Designing a minibinder for bacterial serine acetyltransferase

The target is bacterial serine acetyltransferase: MTPEQVWRWSQALHRHGFRRSARILKFVNYMLFRAILPPQAQTGRGLRLGHLGLGVVVHPNVTIGADVTIWHHVTISATTWVGSDVRITIEDGVTIGAGSIIVGRHNESLVLGRRCSVGAGSVVTQSIESGAVVVGNPARPIR

The starting minibinder is: QDEFEFYFENNGGGGYDELEELAQRNPRALQLFDIYFDDDEEVDEDDIKDFLLLYRIYYKYFLQ

Computed backbone of the complex, before any changes:
């Protein structure tokens, strides 16, 4: 049983209106793996949470595509209210290195483009083009 | 802390009373409440009772 699996179950329960069960699974993920993985988020197939999602914190307004890898201690925070139209979107094939912070500007959507890579310990505050590799705080493309 | 004050002031009942007492005895319960519920979420008494049960389990095995 993995945090990704429990998260997917919670998302399915949420979509079908089983609010209490979905919330319980969110808390089970926290108790077992120390990850905060909300049922309102959307995730694609092939998601991998490195080190069983240890220290990963995700905002409900996050959409994650297929074959994304998120390493431990990553924070993905949309600066908006839950359920708003503002989202952080992580497109297919993205890798987010350990300890990185993905933080949207107030009420502003943010996109990590397809197959981009975020280096460990980076702070991303702006959208990243597909295929780019970024590092640092604030994160910048490597040359 | 403001979420607990709002809930206590506007929602009387057994589950809310138990939550208030828990928060006074162990303020860390507020941190777990914030993990369990989302910021803009409406919370009823059944939700509070669920949280209290899970908190007792979590405290017994993880927080002592």
């Amino acid at each position: 049983m993995t945090p990704e699996q429990v998260w997917r179950w919670s998302q399915a329960l949420h979509r079908h209106g089983f609010r209490r069960s979905a919330r319980i699974l969110k808390f089970v993920n926290y108790m077992l793996f120390r990850a905060i993985l909300p049922p309102q988020a959307q995730t694609g197939r092939g998601l991998r949470l490195g080190h069983l999602g240890l220290g990963v914190v995700v905002h409900p307004n996050v959409t994650i595509g297929a074959d994304v890898t998120i390493w431990h201690h990553v924070t993905i925070s949309a600066t908006t209210w839950v359920g708003s139209d503002v989202r952080i979107t992580i497109e297919d094939g993205v890798t987010i290195g350990a300890g990185s912070i993905i933080v949207g500007r107030h009420n502003e959507s943010l996109v990590l483009g397809r197959r981009c890579s975020v280096g460990a310990g980076s702070v991303v505050t702006q959208s990243i083009e597909s295929g780019a590799v970024v590092v640092g705080n604030p994160a910048r493309p490597i040359r | 802390q403001d979420e607990f004050e709002f809930y206590f002031e506007n929602n009387g009942g057994g589950g809310y009373d138990e939550l208030e007492e828990l928060a006074q005895r162990n303020p860390r319960a507020l941190q777990l409440f914030d993990i369990y519920f989302d910021d803009d979420e409406e919370v009823d008494e059944d939700d509070i009772k669920d949280f209290l049960l899970l908190y007792r389990i979590y405290y017994k095995y993880f927080l002592q």

All structures and binding effects here are computed predictions, not measurements.

Problem: Estimate whether L32A, in binder helix 3, improves, impairs, or maintains binding.

Solution: It likely maintains binding. Leucine rests against target Y30, while the smaller alanine meets target F27. Binder F62 also gains contact with target M31 and L32, for no net benefit. The starting design remains the template, the running best from which each variant is made and against which it is judged.

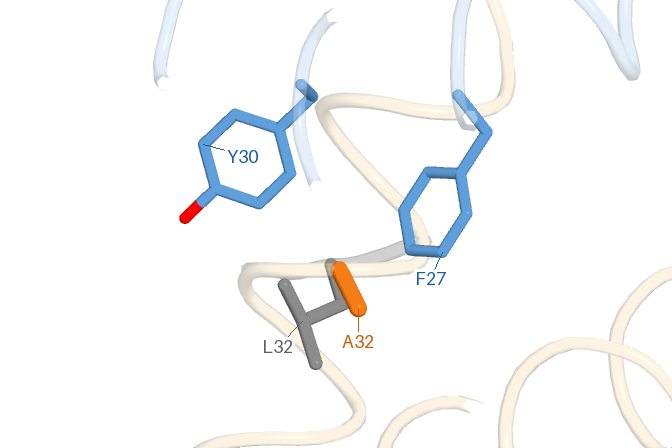
L32A beside target F27 and Y30, with the old side chain gray, the new one orange and target residues blue. Dashes in these pictures mark polar contacts in a single prediction; some don't hold up in repeat predictions, and the text doesn't count them.

Problem: Do L32M and Y58N make the binder–target association less stable?

Solution: Yes, the predicted association weakens, and the binder cannot be placed reliably. In the template, Y58 on helix 4 lies against target F27, M31 and R34 and hydrogen-bonds to R34. Asparagine probably cannot cover that surface as a ring does, though L32M may contribute too.

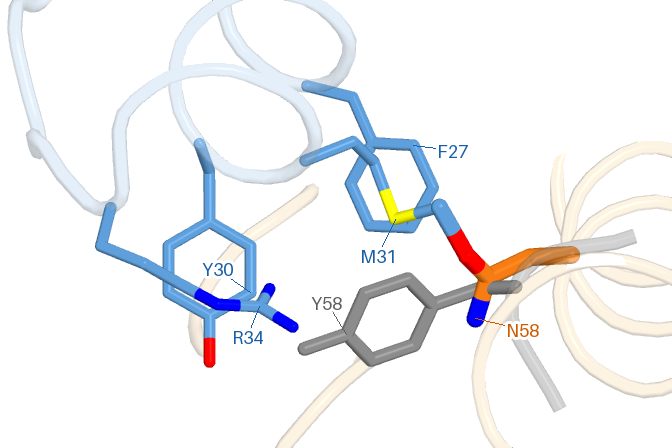
Y58N with target F27, Y30, M31 and R34.

Problem: Indicate whether L30K, in helix 3, raises, lowers, or preserves binding.

Solution: It raises predicted binding and joins the template. Neither side chain touches the target steadily, so the effect is presumably indirect. Binder Y36 gains a backbone hydrogen bond to target K26, binder D39 a salt bridge to target R23, and binder D40 a contact with target V82. Binder D38 loses its hydrogen bond to target Q40.

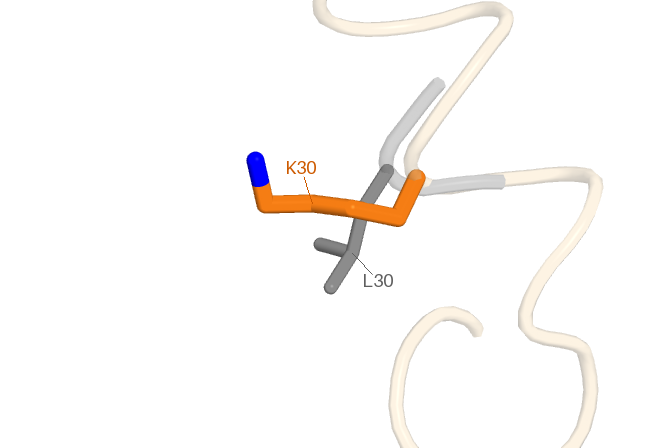
L30K, with no target residue near enough to draw.

Problem: How would you characterise the impact of E3P and I35V on the bound state?

Solution: The modelled bound state is stabilised, and both mutations are carried forward. Loop position 3 has no steady target contact before or after. On helix 3, valine keeps isoleucine's hydrophobic contacts with target Y30 and I36 and its backbone hydrogen bond to target K26. Binder Q31 gains a hydrogen bond to target Y30, while binder Y36 loses its bond to target K26. Neither mutation can be credited alone.

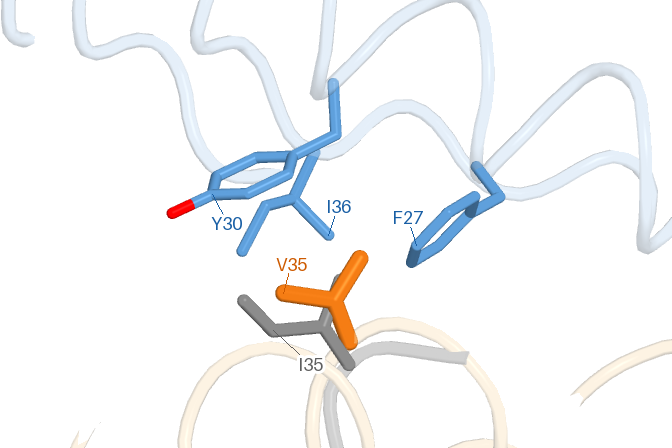
I35V among target F27, Y30 and I36.

Problem: Estimate whether the loop mutation D44S improves, impairs, or maintains binding.

Solution: It likely maintains binding, so the template stays. The salt bridge to target R19 goes, while binder E41 and E42 gain backbone hydrogen bonds to target R23 and R19, respectively.

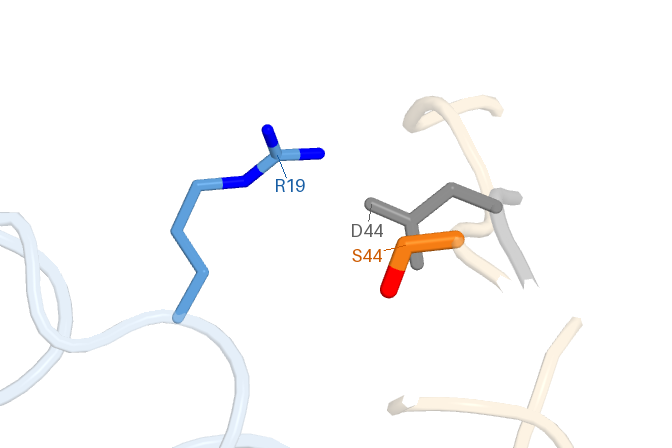
D44S beside target R19.

Problem: Does Y36M, in helix 3, make the association less stable?

Solution: Yes, it is predicted to be far less stable. Tyrosine lies across target R23, I24 and F27, and with methionine no dependable binding arrangement emerges. A broad, rigid ring seems to supply a fit that a flexible hydrophobic chain cannot.

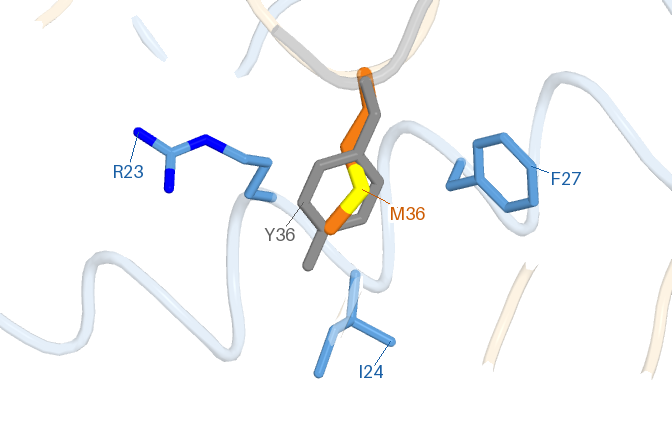
Y36M with target R23, I24 and F27.

Problem: Indicate whether F37M, in helix 3, raises, lowers, or preserves binding.

Solution: It lowers predicted binding. Methionine leans on target R23, which phenylalanine only grazes. Despite some new loop contacts, binder D39 loses its salt bridge to that arginine, and binder Q31 its hydrogen bond to target Y30. These losses may outweigh the gains.

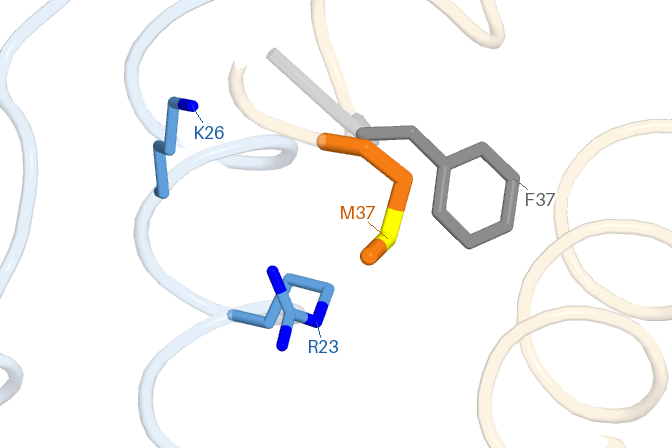
F37M near target R23 and K26.

Problem: How would you characterise the impact of D44N on the bound state?

Solution: Its computed stability is about the same. Asparagine resembles aspartate but lacks the charge, and the loop's salt bridge to target R19 disappears with nothing replacing it. That bridge appears dispensable.

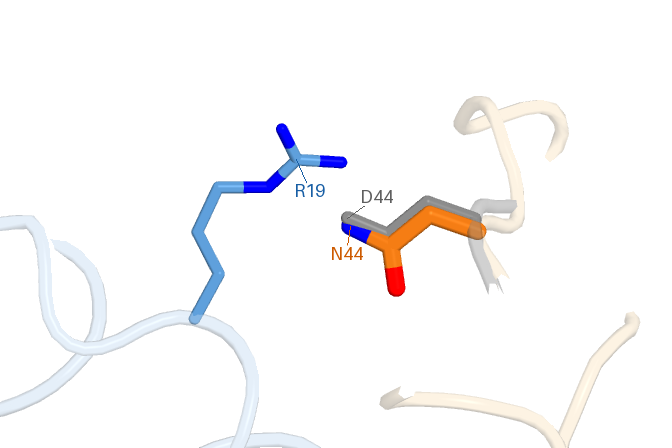
D44N beside target R19.

Problem: Estimate whether the loop mutation E42R improves, impairs, or maintains binding.

Solution: It likely maintains binding. Glutamate only brushes target R19 and R23. Arginine brings a like charge near R19, but it and binder E41 form backbone hydrogen bonds to R23, perhaps offsetting the repulsion.

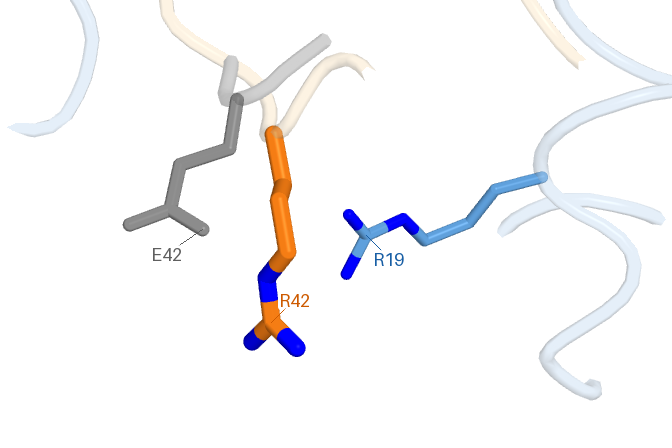
E42R beside target R19.

Problem: Does D44K make the association less stable?

Solution: No, predicted stability is about the same. Lysine gives up the bridge to target R19 and finds no steady partner, while binder Q31 and F51 settle against target Y30 and F27, respectively. This loop position seems to tolerate even charge reversal.

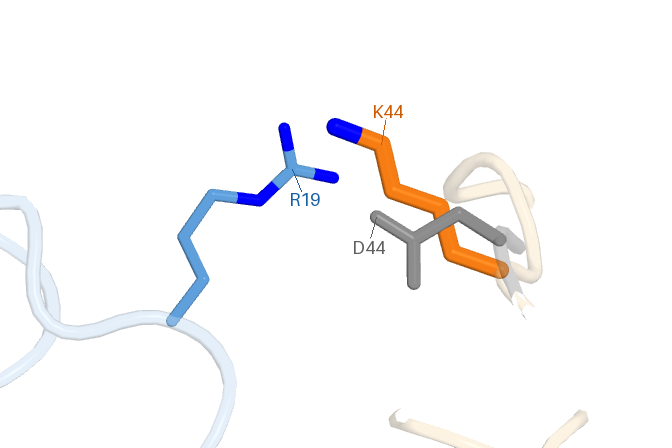
D44K beside target R19.

Problem: Indicate whether L32A, made on the current template, raises, lowers, or preserves binding.

Solution: It raises predicted binding greatly and enters the template. Here leucine touches target F27 and Y30, and alanine keeps only F27. Binder Q31 now lies against target Y30, while binder E41 and E42 gain backbone hydrogen bonds to target R23 and R19. A smaller side chain may let helix 3 seat better, but only in this setting: the same mutation makes little difference without E3P, L30K and I35V.

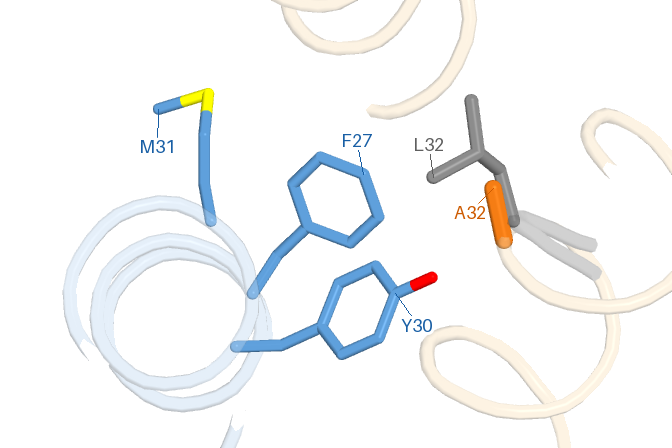
L32A with target F27, Y30 and M31.

Problem: How would you characterise the impact of the loop mutations D39N and E42R on the bound state?

Solution: Its modelled stability is essentially unaltered, and neither is kept. Binder position 39 trades a salt bridge with target R23 for contact with target P60. Position 42 keeps its backbone hydrogen bond to target R23 but not R19. Binder D40 and E41 also lose contacts, so the contacts do not readily explain the even outcome.

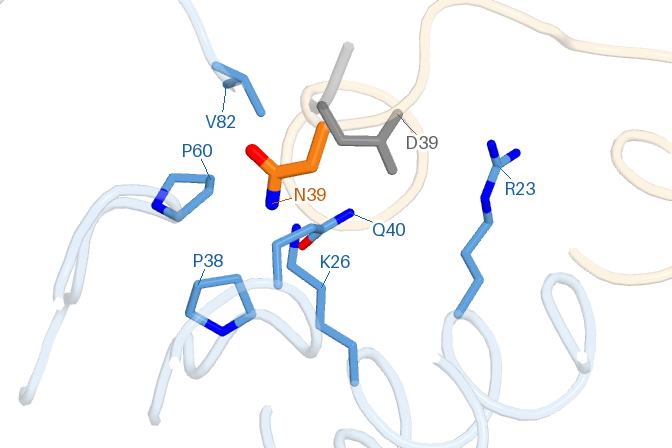
D39N with target R23, K26, P38, Q40, P60 and V82.

Problem: Estimate whether V35Q with D39T improves, impairs, or maintains binding.

Solution: The pair likely impairs binding. Glutamine retains valine's contacts but puts a polar amide by target Y30 and I36. Threonine gives up the salt bridge to target R23, and binder E41 loses hydrogen bonds to target H14 and R23. Since the previous variant tolerates similar losses, V35Q is the likelier cause, though it is not tested alone.

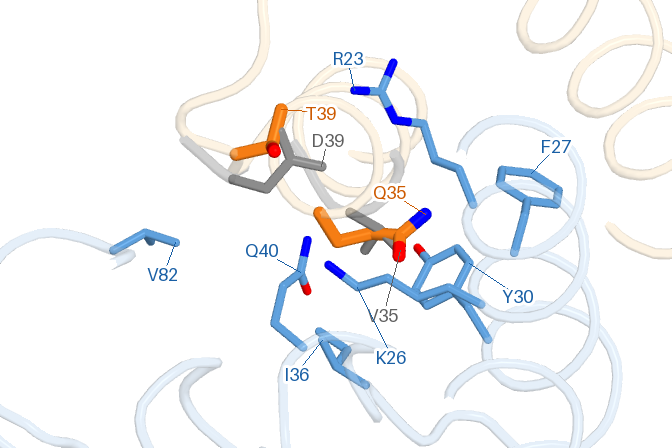
V35Q and D39T with target residues including R23, Y30 and I36.

Problem: Does A32Y make the association less stable?

Solution: Yes, computed stability falls sharply. Tyrosine reaches target F27 and Y30 and hydrogen-bonds to target R34. However, binder Q31 no longer rests against target Y30, and binder Y58 loses its contact with target F27 and its hydrogen bond to Y30. The large ring probably crowds out better interactions made by its neighbours.

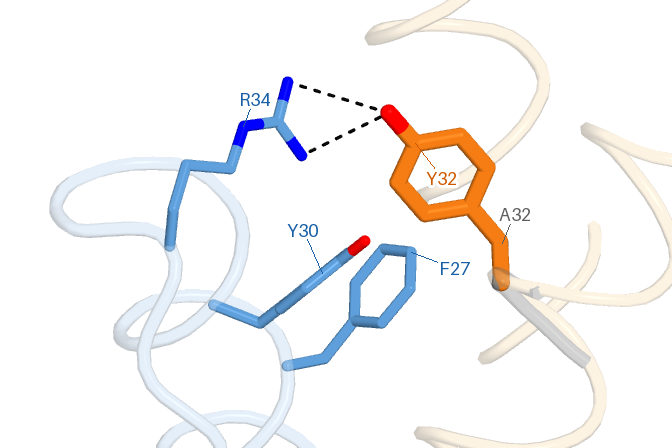
A32Y with target F27, Y30 and R34.

Problem: Indicate whether V35Y with D50N raises, lowers, or preserves binding.

Solution: The pair lowers predicted binding. Tyrosine adds contacts with target K26 and P38 and a hydrogen bond to the backbone of target L37. On helix 4, asparagine forfeits the salt bridge to target R20 and only skims target I24, while binder E41 loses hydrogen bonds to target H14 and Q40. Added bulk, lost charge or both could be responsible.

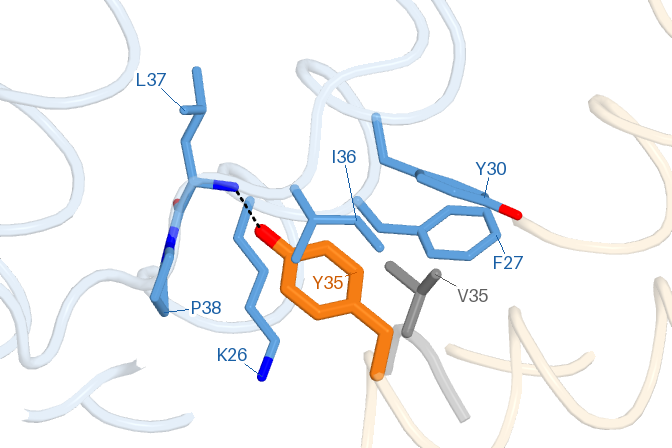
V35Y with target K26, F27, Y30, I36, L37 and P38.

Problem: How would you characterise the impact of V35N and E41D on the bound state?

Solution: The modelled bound state is strongly destabilised, leaving the binder's placement uncertain. In the template, loop residue E41 hydrogen-bonds to target H14 and Q40 and lies along target R19. Aspartate may be too short to do the same, and polar asparagine may suit target Y30 and I36 poorly. Their effects cannot be separated.

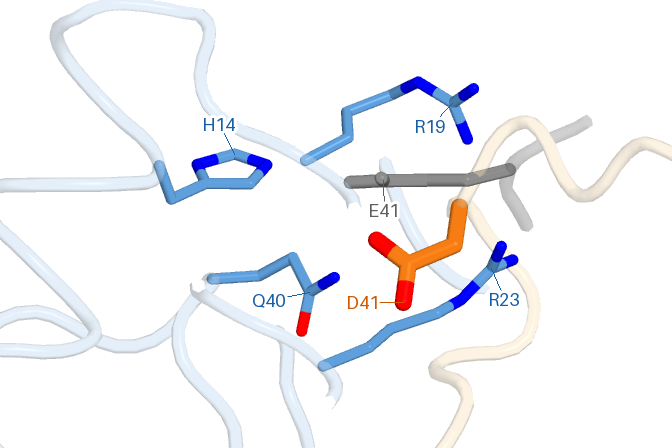
E41D overlaid on the template's pose, with target H14, R19, R23 and Q40.

Problem: Estimate whether D44Y with D47W improves, impairs, or maintains binding.

Solution: The pair likely impairs binding severely, and no trustworthy complex emerges. In the template, D47 on helix 4 forms salt bridges with target R19 and R23, which bulky, uncharged tryptophan cannot make. The tolerance of position 44 points toward D47W, although tyrosine at 44 may carry its own cost.

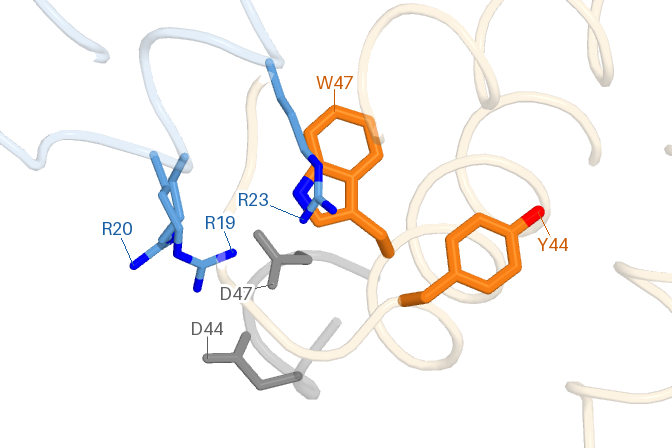
D44Y and D47W overlaid on the template's pose, with target R19, R20 and R23.

Problem: Do the loop mutations D40E and E42Q make the association less stable?

Solution: No, expected stability is about the same, and the template stands. The longer E40 keeps its contact with target V82 and adds a hydrogen bond to that residue's backbone. Binder Q42 retains the backbone hydrogen bond to target R23 but not R19. The gain and loss may cancel, or both may matter little.

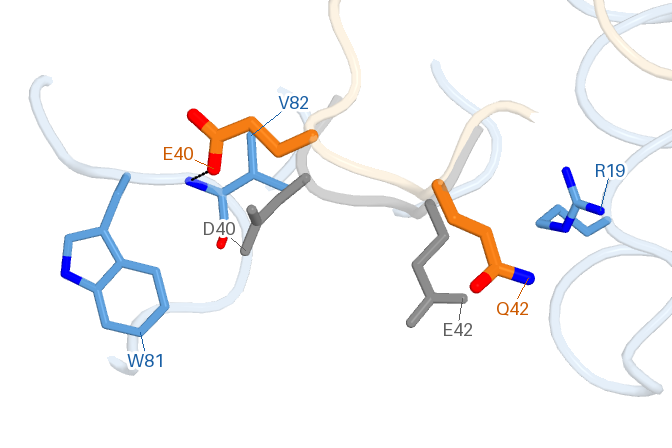
D40E and E42Q with target R19, W81 and V82.

The best design carries E3P, L30K, L32A and I35V, and is predicted to bind far better than the start, with a confidently modelled interface: QDPFEFYFENNGGGGYDELEELAQRNPRAKQAFDVYFDDDEEVDEDDIKDFLLLYRIYYKYFLQ

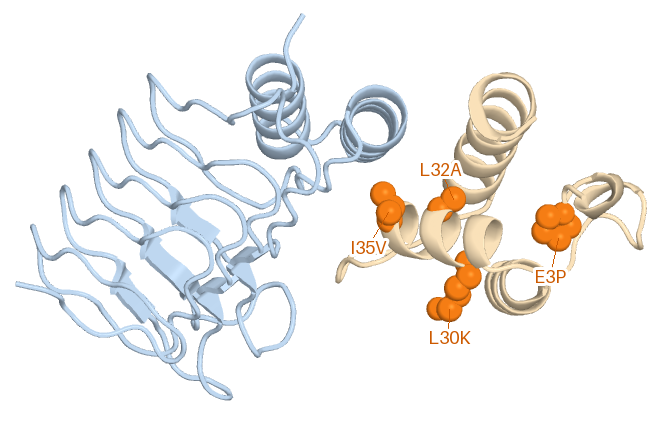
The final complex, with the target pale blue, the binder pale orange and side chains that differ from the start as orange spheres.

The predictions favor a binder that covers the target's hydrophobic patch around I24, F27, Y30 and M31. On helix 3, that means an aromatic ring at 36, a small alanine at 32 once the other retained mutations are present, and probably a compact hydrophobic residue at 35, with Q31 hydrogen-bonding to target Y30. Lysine at binder position 30 helps without steady contact. On helix 4, L54, Y58 and F62 complete the cover, although none is tested alone.

The predictions also favor acidic side chains facing target R19, R20 and R23. Binder D47 and D50, along with E41 reaching target H14 and Q40, look worth keeping, though the evidence comes from paired mutations. Loop positions 42 and 44 are permissive. The changes to avoid are a bulky ring at 32, methionine at 36 or 37 and, less certainly, polar or large residues at 35 and loss of the ring at 58.